# Design review: a minibinder against a Streptomyces anti-sigma factor antagonist

The binder covered a mostly helical surface of its target, an anti-sigma factor antagonist from Streptomyces. Nonpolar side chains lay there among small polar ones, bordered by loops carrying aspartates and a phenylalanine.

Target sequence: MNPLAARGPHRVTLATRADCTVITLTGDMDLDHVGPLRTALQEACAAPTAPERVVIDLSRLDFCDSAGLNALLHARSLCEQHRRTLTLTDPGPQFYRLLRITGTDALFDLSYPGTPDGSPDAAR

Starting design, an 86-residue minibinder: SLERAKELGKEIEKVYKEIEKEAKKLGIKEKIEEFAEWMFEDAERGGGSVPLFAQLISIPAGKSKKLKKLLFKYAKLLEEYFKELN

In silico complex, binder last:
């Protein structure tokens, strides 16, 4: 058990499902908090028995800065290297604004739970 | 020091005006202003650094080498400025 993953308002958890690995980000994703994400991605992408689909659940992500975005861009590259697909789900307004401002929204496969086409819900 | 921070602040304003001028020529002034203002806020919070911004600058700058160089110079000045204010 990773004590940091079980404690505090900023955590990364990993859960393996039958058809995907889900990584859930809670709180802030900044320079101090990207390490656990990097570790979870390595586990999800490198394990020979892990599902091909990797999902990063953003529903509990409150804030992401340039360091967090950089870590997510590296996640995209890592999953590609290991023949995994990466989907970011349920982006909040702050994260979606960051993607739009930086022009990185087109680099990610974004989805919103309950929609078949994965359209982002940025503005409500 | 306070004097160094004031010098950096003046250089930042000068480079920001050059960024606005180039973005206006390219028809993307509002997009680039929003990006540059975000860079300032991100650097102020301790998030942005030259390596982190370098990966992001190419996307809004597109094919403009001049705009890329200006945004990169801006990133360097922001990093130095906020280090002086600590």
């Amino acid at each position: 058990m990773n004590p940091l993953a079980a404690r505090g308002p900023h955590r990364v958890t990993l859960a393996t499902r039958a058809d995907c690995t889900v990584i859930t980000l809670t709180g802030d994703m900044d320079l101090d908090h990207v390490g656990p994400l990097r570790t979870a991605l390595q586990e999800a992408c490198a394990a020979p028995t892990a599902p091909e689909r990797v999902v990063i659940d953003l529903s509990r992500l409150d804030f992401c800065d340039s360091a967090g975005l950089n870590a997510l861009l590296h996640a995209r590259s890592l999953c590609e290297q290991h023949r995994r697909t990466l989907t970011l789900t349920d982006p909040g307004p702050q994260f979606y604004r960051l993607l739009r401002i930086t022009g990185t929204d087109a680099l990610f496969d974004l989805s919103y739970p309950g929609t078949p086409d994965g359209s982002p819900d940025a503005a409500r | 020091s306070l004097e160094r921070a004031k010098e950096l602040g003046k250089e930042i304003e000068k480079v920001y005006k050059e960024i606005e001028k180039e973005a206006k020529k390219l028809g993307i002034k509002e997009k680039i202003e929003e990006f540059a203002e975000w860079m300032f806020e991100d650097a102020e919070r301790g998030g942005g650094s030259v390596p982190l911004f370098a990966q992001l600058i190419s996307i809004p700058a597109g094919k403009s080498k001049k705009l890329k160089k200006l945004l990169f110079k801006y990133a360097k000045l922001l990093e130095e400025y906020f280090k002086e204010l600590n």

All structures and changes in binding were computed, and none was measured. Each candidate was made from the best design so far, the baseline, and compared with it. Residues belong to the binder unless identified as the target's.

## The contact faces of helices 2 and 3

The first candidate combined p.Glu34Tyr, p.Phe35Trp and p.Ile59Leu. Glu34 had formed a salt bridge with target Arg100 and touched target Ile101, Phe35 had rested on target Ile101 and Thr102, and Ile59 on target Gly103. As a result of these mutations, predicted affinity fell sharply. No reliable bound pose emerged; losing a charge pair while enlarging neighbouring side chains may have spoiled the fit.

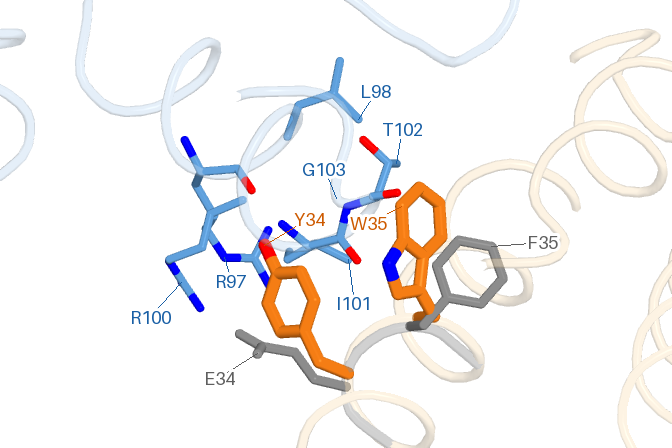
Mutations p.Phe35Trp and p.Glu34Tyr laid onto the baseline pose, with old side chains gray, new ones orange, and target residues, including Arg100, Ile101 and Thr102, blue. Only one of the repeated predictions is pictured each time, with dashes for its possible hydrogen bonds; the discussion ignores those that don't recur across predictions.

Next, p.Arg45Leu and p.Leu56His replaced residues that had lain against target Phe63 and Leu69, respectively. One would expect this variant to bind far more weakly than the baseline. Its placement was uncertain, but a polar histidine plausibly made a poor partner for a target leucine.

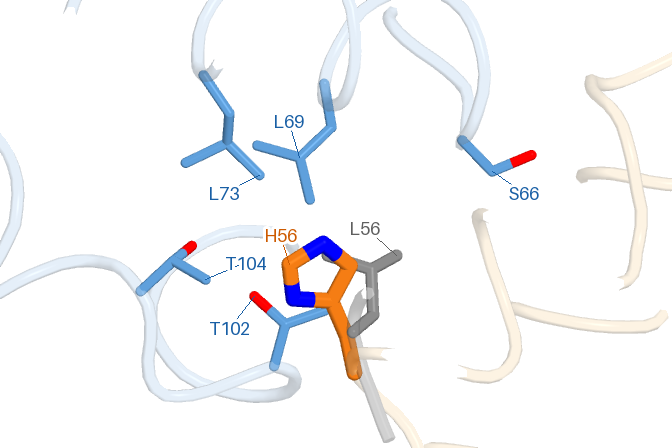
Mutation p.Leu56His near target Leu69, Leu73 and Thr102.

Mutations p.Trp38Phe and p.Gln55Phe came together. Trp38 had spanned target Ser66, Leu98, Ile101 and Thr102, while Gln55 only grazed target Asn70. The variant's predicted affinity decreased greatly. It had no dependable pose, perhaps because the smaller ring at 38 could not cover the same patch.

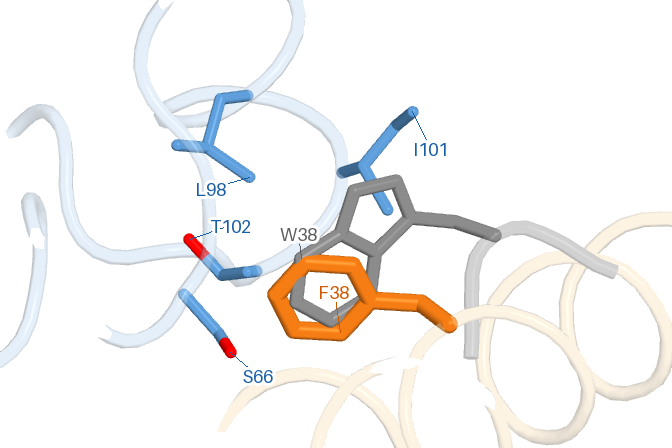
Mutation p.Trp38Phe with target Ser66, Leu98, Ile101 and Thr102.

Another candidate paired p.Asp42Arg with p.Ile59Lys. Asp42 had hydrogen-bonded to the backbone and side chain of target Ser66, despite the like charge of target Asp65 nearby; Ile59 had covered target Gly103. My read of the prediction: probably a large loss in affinity. The complex could not be modelled with confidence. Aspartate's hydrogen bonds may have been worth more than relief of the repulsion, though Lys59 could also have been responsible.

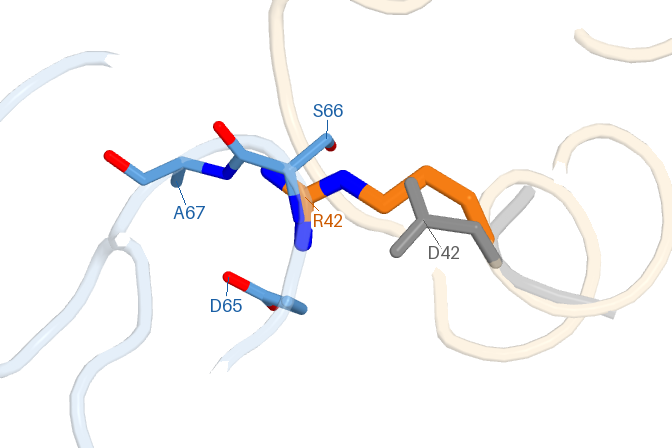
Mutation p.Asp42Arg laid onto the baseline pose beside target Asp65, Ser66 and Ala67.

In helix 3, p.Pro51Ala changed a residue with no steady target contact, and p.Gln55Glu one that brushed target Asn70. As a result, predicted affinity increased, and this candidate became the baseline. Ala51 still made no steady contact and Glu55 still only brushed that asparagine, so these contacts did not explain the gain. Alanine may have suited the helix better than proline.

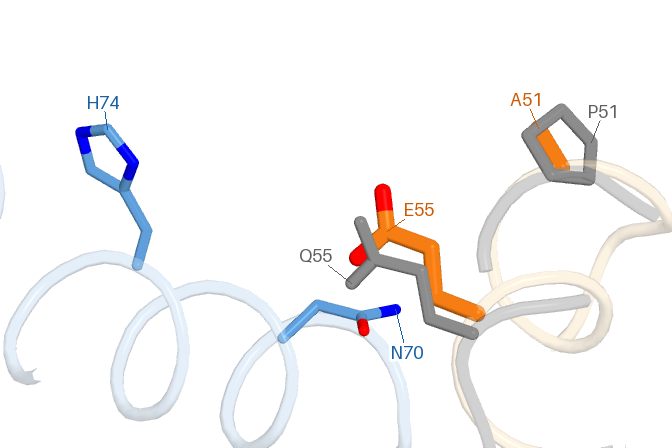
Mutations p.Gln55Glu and p.Pro51Ala with target Asn70 and His74.

## The rim of the interface

The next candidate carried p.Arg45Leu, p.Leu52Trp and p.Ile59Arg. Arg45 had touched target Phe63, and Ile59 target Gly103. Leu52 had lain on target Ala67 and Asn70, its backbone hydrogen-bonding to the latter. One would expect much weaker binding than for the baseline. Yet those contacts persisted, while Trp52 added target Ser66 and Arg59 added target Leu107, leaving the loss unexplained.

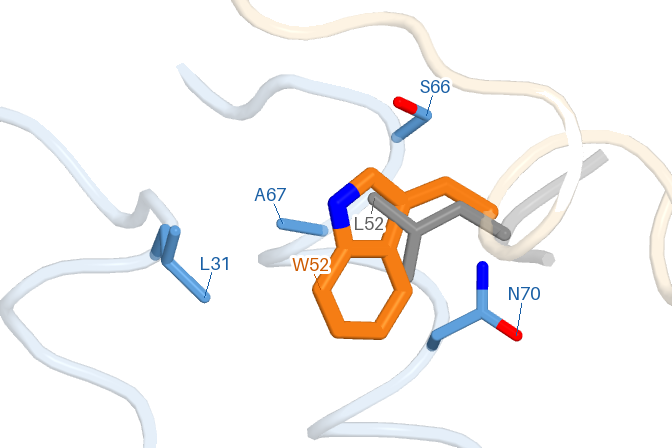
Mutation p.Leu52Trp among target Leu31, Ser66, Ala67 and Asn70.

Mutations p.Glu34Trp and p.Glu55Asn replaced the glutamate that met target Arg100 and Ile101 and the one that skimmed target Asn70. The variant's computed affinity decreased. Trp34 hydrogen-bonded to target Gln94 and lay along target Arg97, Leu98 and Ile101, while Asn55 made no steady contact. The salt bridge was gone, and Trp38 traded target Ile101 and Thr102 for target Phe63 and Cys64, suggesting that the new packing disturbed the old.

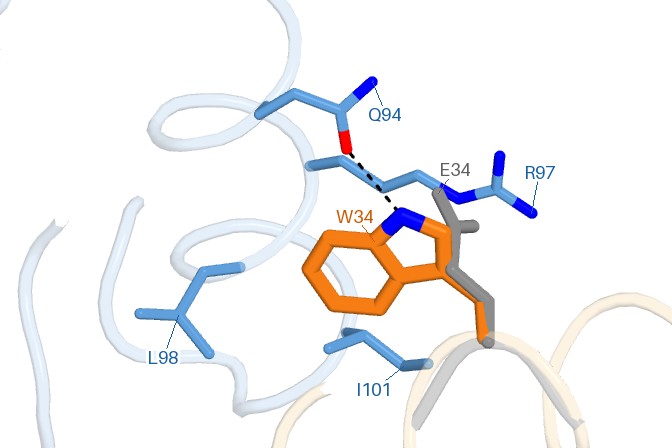
Mutation p.Glu34Trp near target Gln94, Arg97, Leu98 and Ile101, with the baseline binder laid onto the new pose.

Then came p.Ala36Leu, p.Ser58Asp and p.Pro60Gln. Ala36 and Ser58 had made no steady target contact, and Pro60 scarcely reached target Thr102. My read of the model: probably a gain in affinity, and all three mutations entered the baseline. Leu36 and Asp58 stayed off the target, but Gln60 rested on target Thr102 and hydrogen-bonded to the backbone of target Ile101 and Thr102. Elsewhere, Arg45 gained a salt bridge to target Asp65 and Leu56 reached target Thr102, while Phe35 left target Ile101 and Gly47 lost its bond to target Ser66. Exchanging a helical proline for an amide able to bond to backbone was a plausible cause, though never isolated.

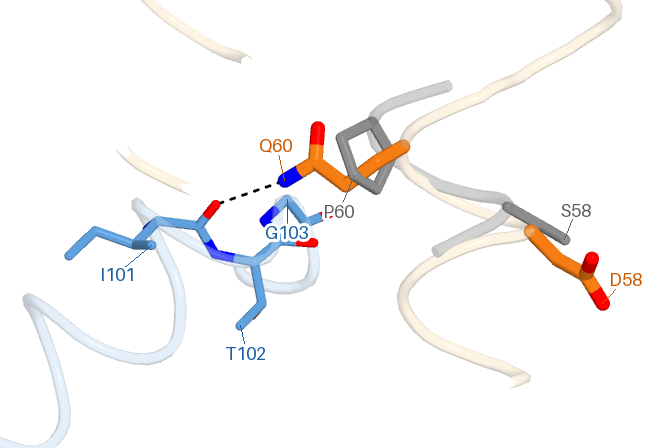
Mutations p.Pro60Gln and p.Ser58Asp beside target Ile101, Thr102 and Gly103.

Mutations p.Arg45Ile and p.Glu55Ile followed. In this baseline, Arg45 touched target Phe63 and formed salt bridges with target Asp28, Asp30 and Asp65, and Glu55 leaned on target Leu73. With these changes, predicted affinity dropped steeply. No trustworthy pose was found. Isoleucine cannot pair with aspartates, which probably contributed.

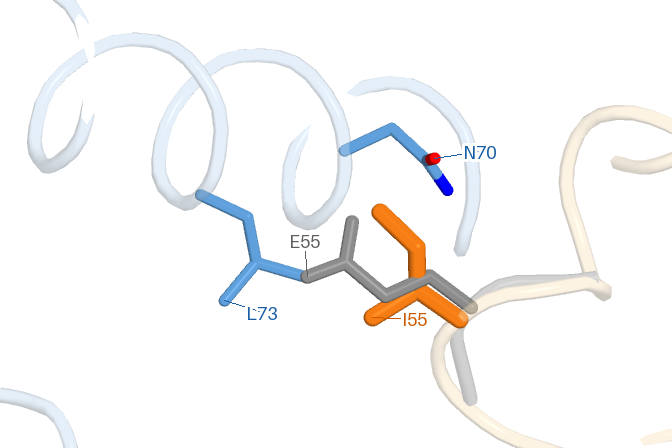
Mutation p.Glu55Ile laid onto the baseline pose near target Asn70 and Leu73.

## The central patch between target Ser66 and Thr102

One candidate joined p.Trp38Leu to p.Leu56Phe. Trp38 had covered target Ser66, Leu98, Ile101 and Thr102, and Leu56 had met target Leu69 and Thr102. One would expect it to bind far less tightly than the baseline. Leu38 kept only target Leu98 and Ile101. Phe56 spread onto target Ser66, Leu73 and Thr104, but Gln60 lost its bond to the backbone of target Thr102. Position 38 may have been underfilled and position 56 overfilled.

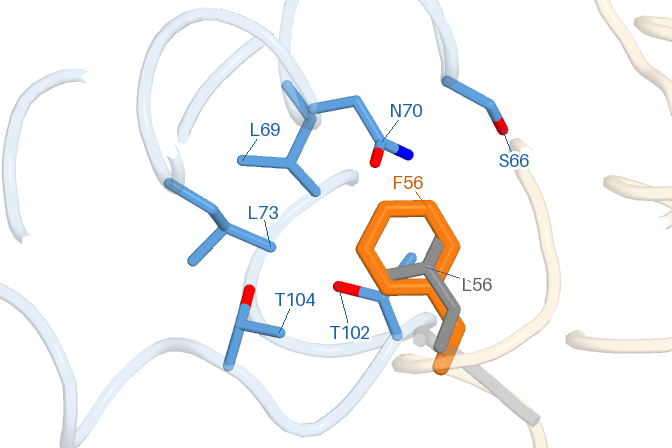
Mutation p.Leu56Phe among target Ser66, Leu69, Leu73, Thr102 and Thr104.

Mutations p.Arg45Val, p.Glu55Leu and p.Leu56Val replaced the arginine at the target's aspartates and Phe63, the glutamate on target Leu73, and the leucine on target Leu69 and Thr102. The variant's modelled affinity decreased greatly, and its pose was unresolved. Besides forfeiting the salt bridges, it placed short, β-branched valines in helices, where they tend to be unfavorable.

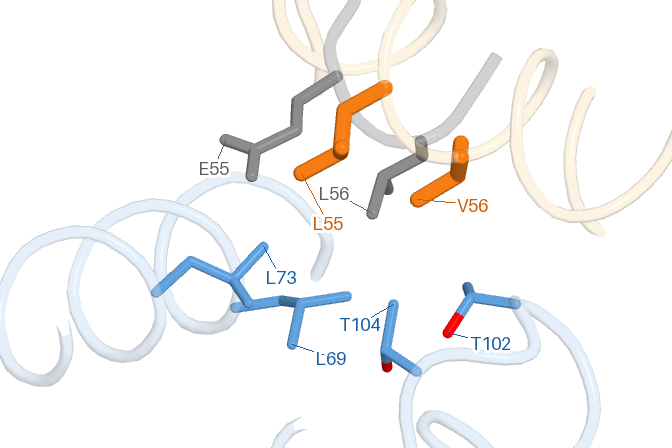
Mutations p.Leu56Val and p.Glu55Leu with target Leu69, Leu73 and Thr102.

Next, p.Trp38Phe returned alongside p.Gln60Leu. Both old residues had engaged target Ile101 and Thr102, Trp38 through its broad ring and Gln60 through hydrogen bonds to their backbone. My read of the computation: probably a large loss in affinity. No convincing complex formed in the model. Leucine's side chain cannot hydrogen-bond and phenylalanine offers less surface, so either could have hurt.

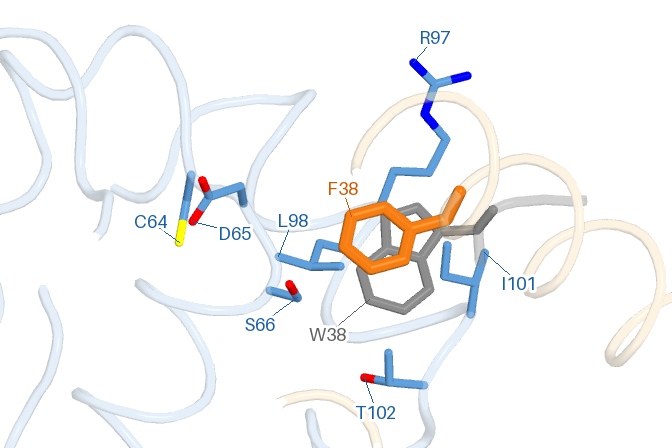
Mutation p.Trp38Phe near target Ser66, Leu98, Ile101 and Thr102.

Mutations p.Asp42Glu, p.Leu52Tyr and p.Leu56Phe each enlarged a side chain. Asp42 had bonded to target Ser66, Leu52 had met target Ala67 and Asn70, and Leu56 target Leu69 and Thr102. As a result of the mutations, predicted affinity fell markedly. Glu42 kept the hydrogen bonds but pressed against like-charged target Asp65, Tyr52 reached target Leu31, and Phe56 spread as before. Gln60 again lost its bond to target Thr102, as in the other Phe56 candidate, hinting that a ring at 56 crowded the interface.

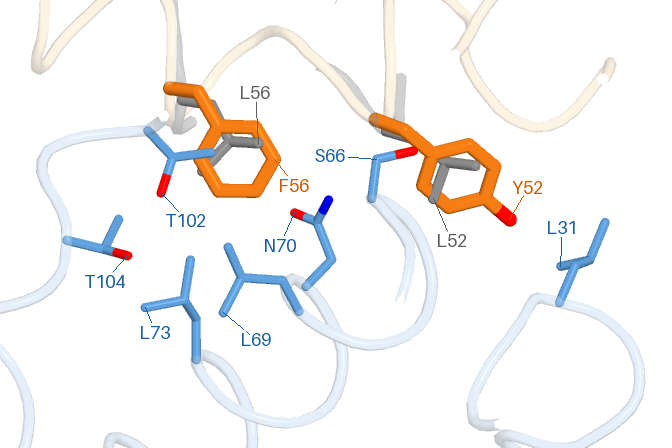
Mutations p.Leu56Phe and p.Leu52Tyr with target Leu31, Leu69, Asn70 and Thr102.

With p.Asp42Lys and p.Leu52Thr, the aspartate on target Ser66 and the leucine on target Ala67 and Asn70 changed again. One would expect this variant to bind much more weakly than the baseline. It could not be placed reliably. Lysine cannot accept hydrogen bonds as a carboxylate does, and threonine offers less nonpolar surface; both may have mattered.

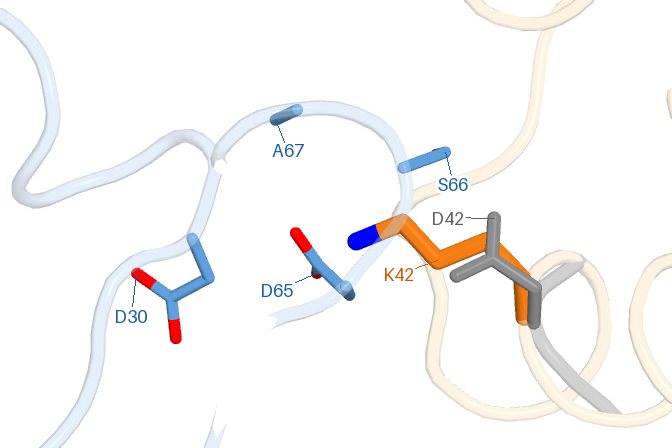
Mutation p.Asp42Lys laid onto the baseline pose near target Asp30, Asp65 and Ser66.

Mutations p.Glu34Phe and p.Trp38Asp replaced the salt-bridge partner of target Arg100 and the ring over target Ser66, Leu98, Ile101 and Thr102. The variant's predicted affinity decreased sharply. No clear pose resulted, though putting a charge against a largely nonpolar patch was probably costly.

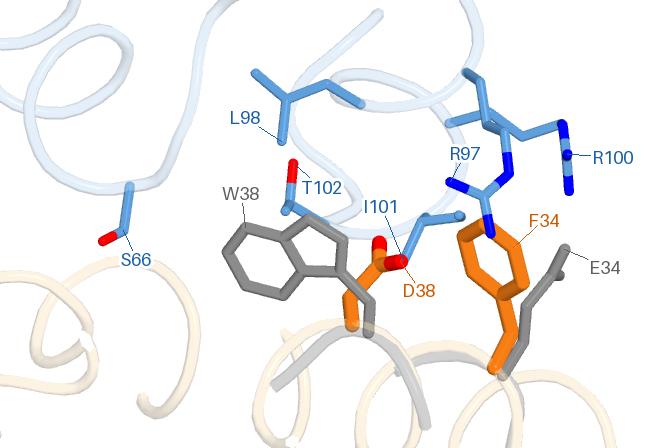
Mutations p.Trp38Asp and p.Glu34Phe laid onto the baseline pose by target Leu98, Arg100 and Ile101.

The pair p.Trp38Tyr and p.Glu55Phe altered that same ring and the glutamate resting on target Leu73. My read of the prediction: probably a steep loss in affinity. The bound arrangement was uncertain, so contacts could not show which mutation was responsible.

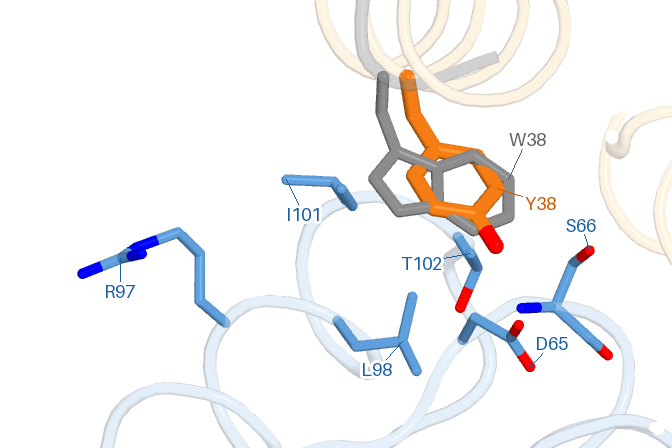
Mutation p.Trp38Tyr with target Ser66, Leu98, Ile101 and Thr102.

Mutation p.Trp38Tyr was then combined with p.Ser49Arg. Trp38 had covered the central patch, whereas Ser49, in a loop, had no steady target contact. As a result of the pair, computed affinity fell heavily. Tyr38 still lay on target Leu98, Ile101 and Thr102, but hydrogen-bonded to the backbone of target Ser66 instead of packing against that residue. Arg49 stayed off the target. This was the clearest suggestion that tryptophan's full ring mattered, although an effect on the loop could not be excluded.

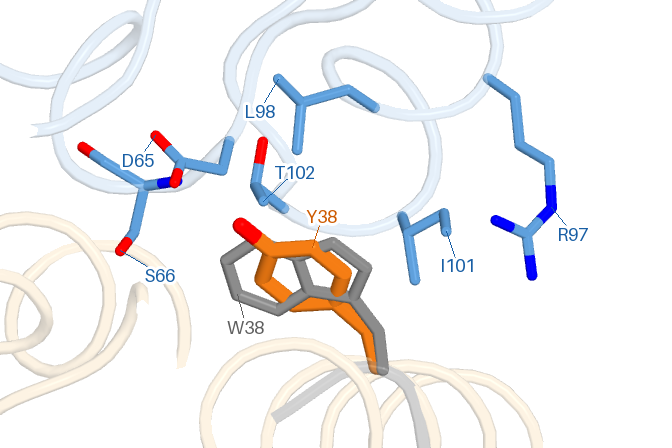
Mutation p.Trp38Tyr beside target Asp65, Ser66, Leu98 and Ile101.

## Along helix 3 and at the ends of helix 2

Mutations p.Leu56Trp, p.Ile59Tyr and p.Gln60Glu all lay in helix 3. Leu56 had touched target Leu69 and Thr102, Ile59 target Gly103, and Gln60 the backbone of target Ile101 and Thr102. One would expect far weaker binding than for the baseline. No credible pose emerged. The rings may have been too bulky, and glutamate lacks glutamine's hydrogen-bond donor.

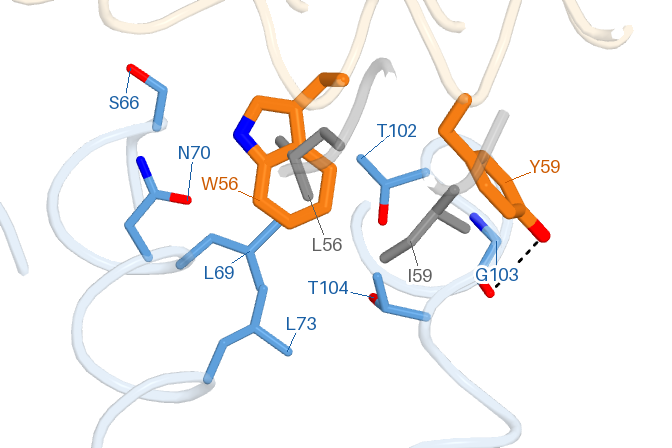
Mutations p.Leu56Trp and p.Ile59Tyr near target Leu69, Thr102 and Gly103.

In helix 2, p.Ile28Lys and p.Gly46Asn replaced residues without steady target contacts. The variant's predicted affinity increased, and both mutations were kept. Lys28 remained off the target, while Asn46 hydrogen-bonded to target Ser66. Leu52 shifted its packing from target Asn70 to target Ser66, Phe53 left that serine, and Arg45 lost its bridge to target Asp65. The new hydrogen bond may have helped, as might removing a flexible glycine, but the two mutations were not tested apart.

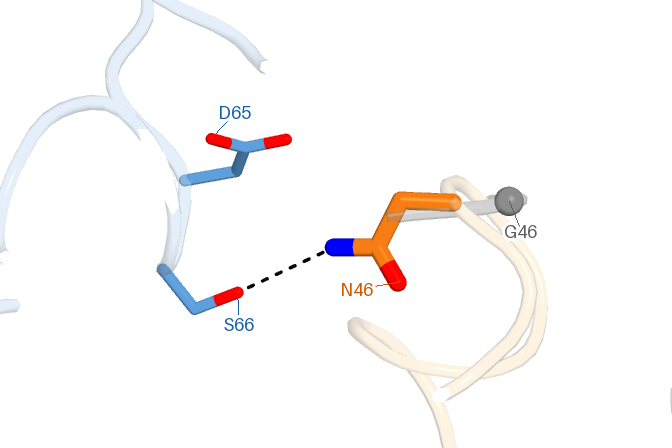
Mutation p.Gly46Asn beside target Asp65 and Ser66.

## The whole interface

That candidate was the best overall, with a confidently modelled interface and predicted binding far better than at the start. It carried p.Ile28Lys, p.Ala36Leu, p.Gly46Asn, p.Pro51Ala, p.Gln55Glu, p.Ser58Asp and p.Pro60Gln.

Final design: SLERAKELGKEIEKVYKEIEKEAKKLGKKEKIEEFLEWMFEDAERNGGSVALFAELIDIQAGKSKKLKKLLFKYAKLLEEYFKELN

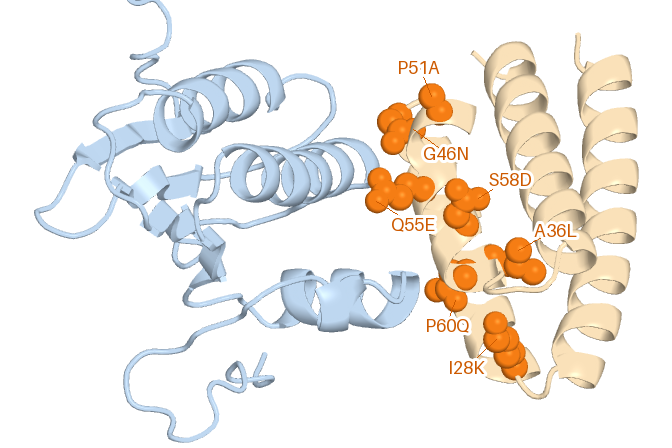
The final complex, with the target pale blue, the binder pale orange, and side chains that differ from the start as orange spheres.

The predictions favored a nonpolar centre built on tryptophan at 38, over target Ser66, Leu98, Ile101 and Thr102, with Phe35 beside it. They favored medium-sized aliphatic residues along helix 3: Leu52 on target Ser66 and Ala67, Leu56 on target Leu69 and Thr102, and Ile59 on target Gly103.

Around that centre they favored matched polar partners: Glu34 for target Arg100, Arg45 for target Asp28 and Asp30, Asp42 and Asn46 for target Ser66, and Gln60 for the backbone of target Ile101 and Thr102. Glu55 rested on target Leu73. Because mutations always came in groups, each preference remained an inference.

The predictions argued against shrinking Trp38, putting rings at 52 or 56, placing positive charge at 42 or 59, and trading the charges at 34 and 45 for nonpolar side chains, even where new contacts appeared. Every predicted gain came from changing positions that had little or no target contact, replacing helical prolines or adding hydrogen-bonding amides while leaving the main contact residues in place.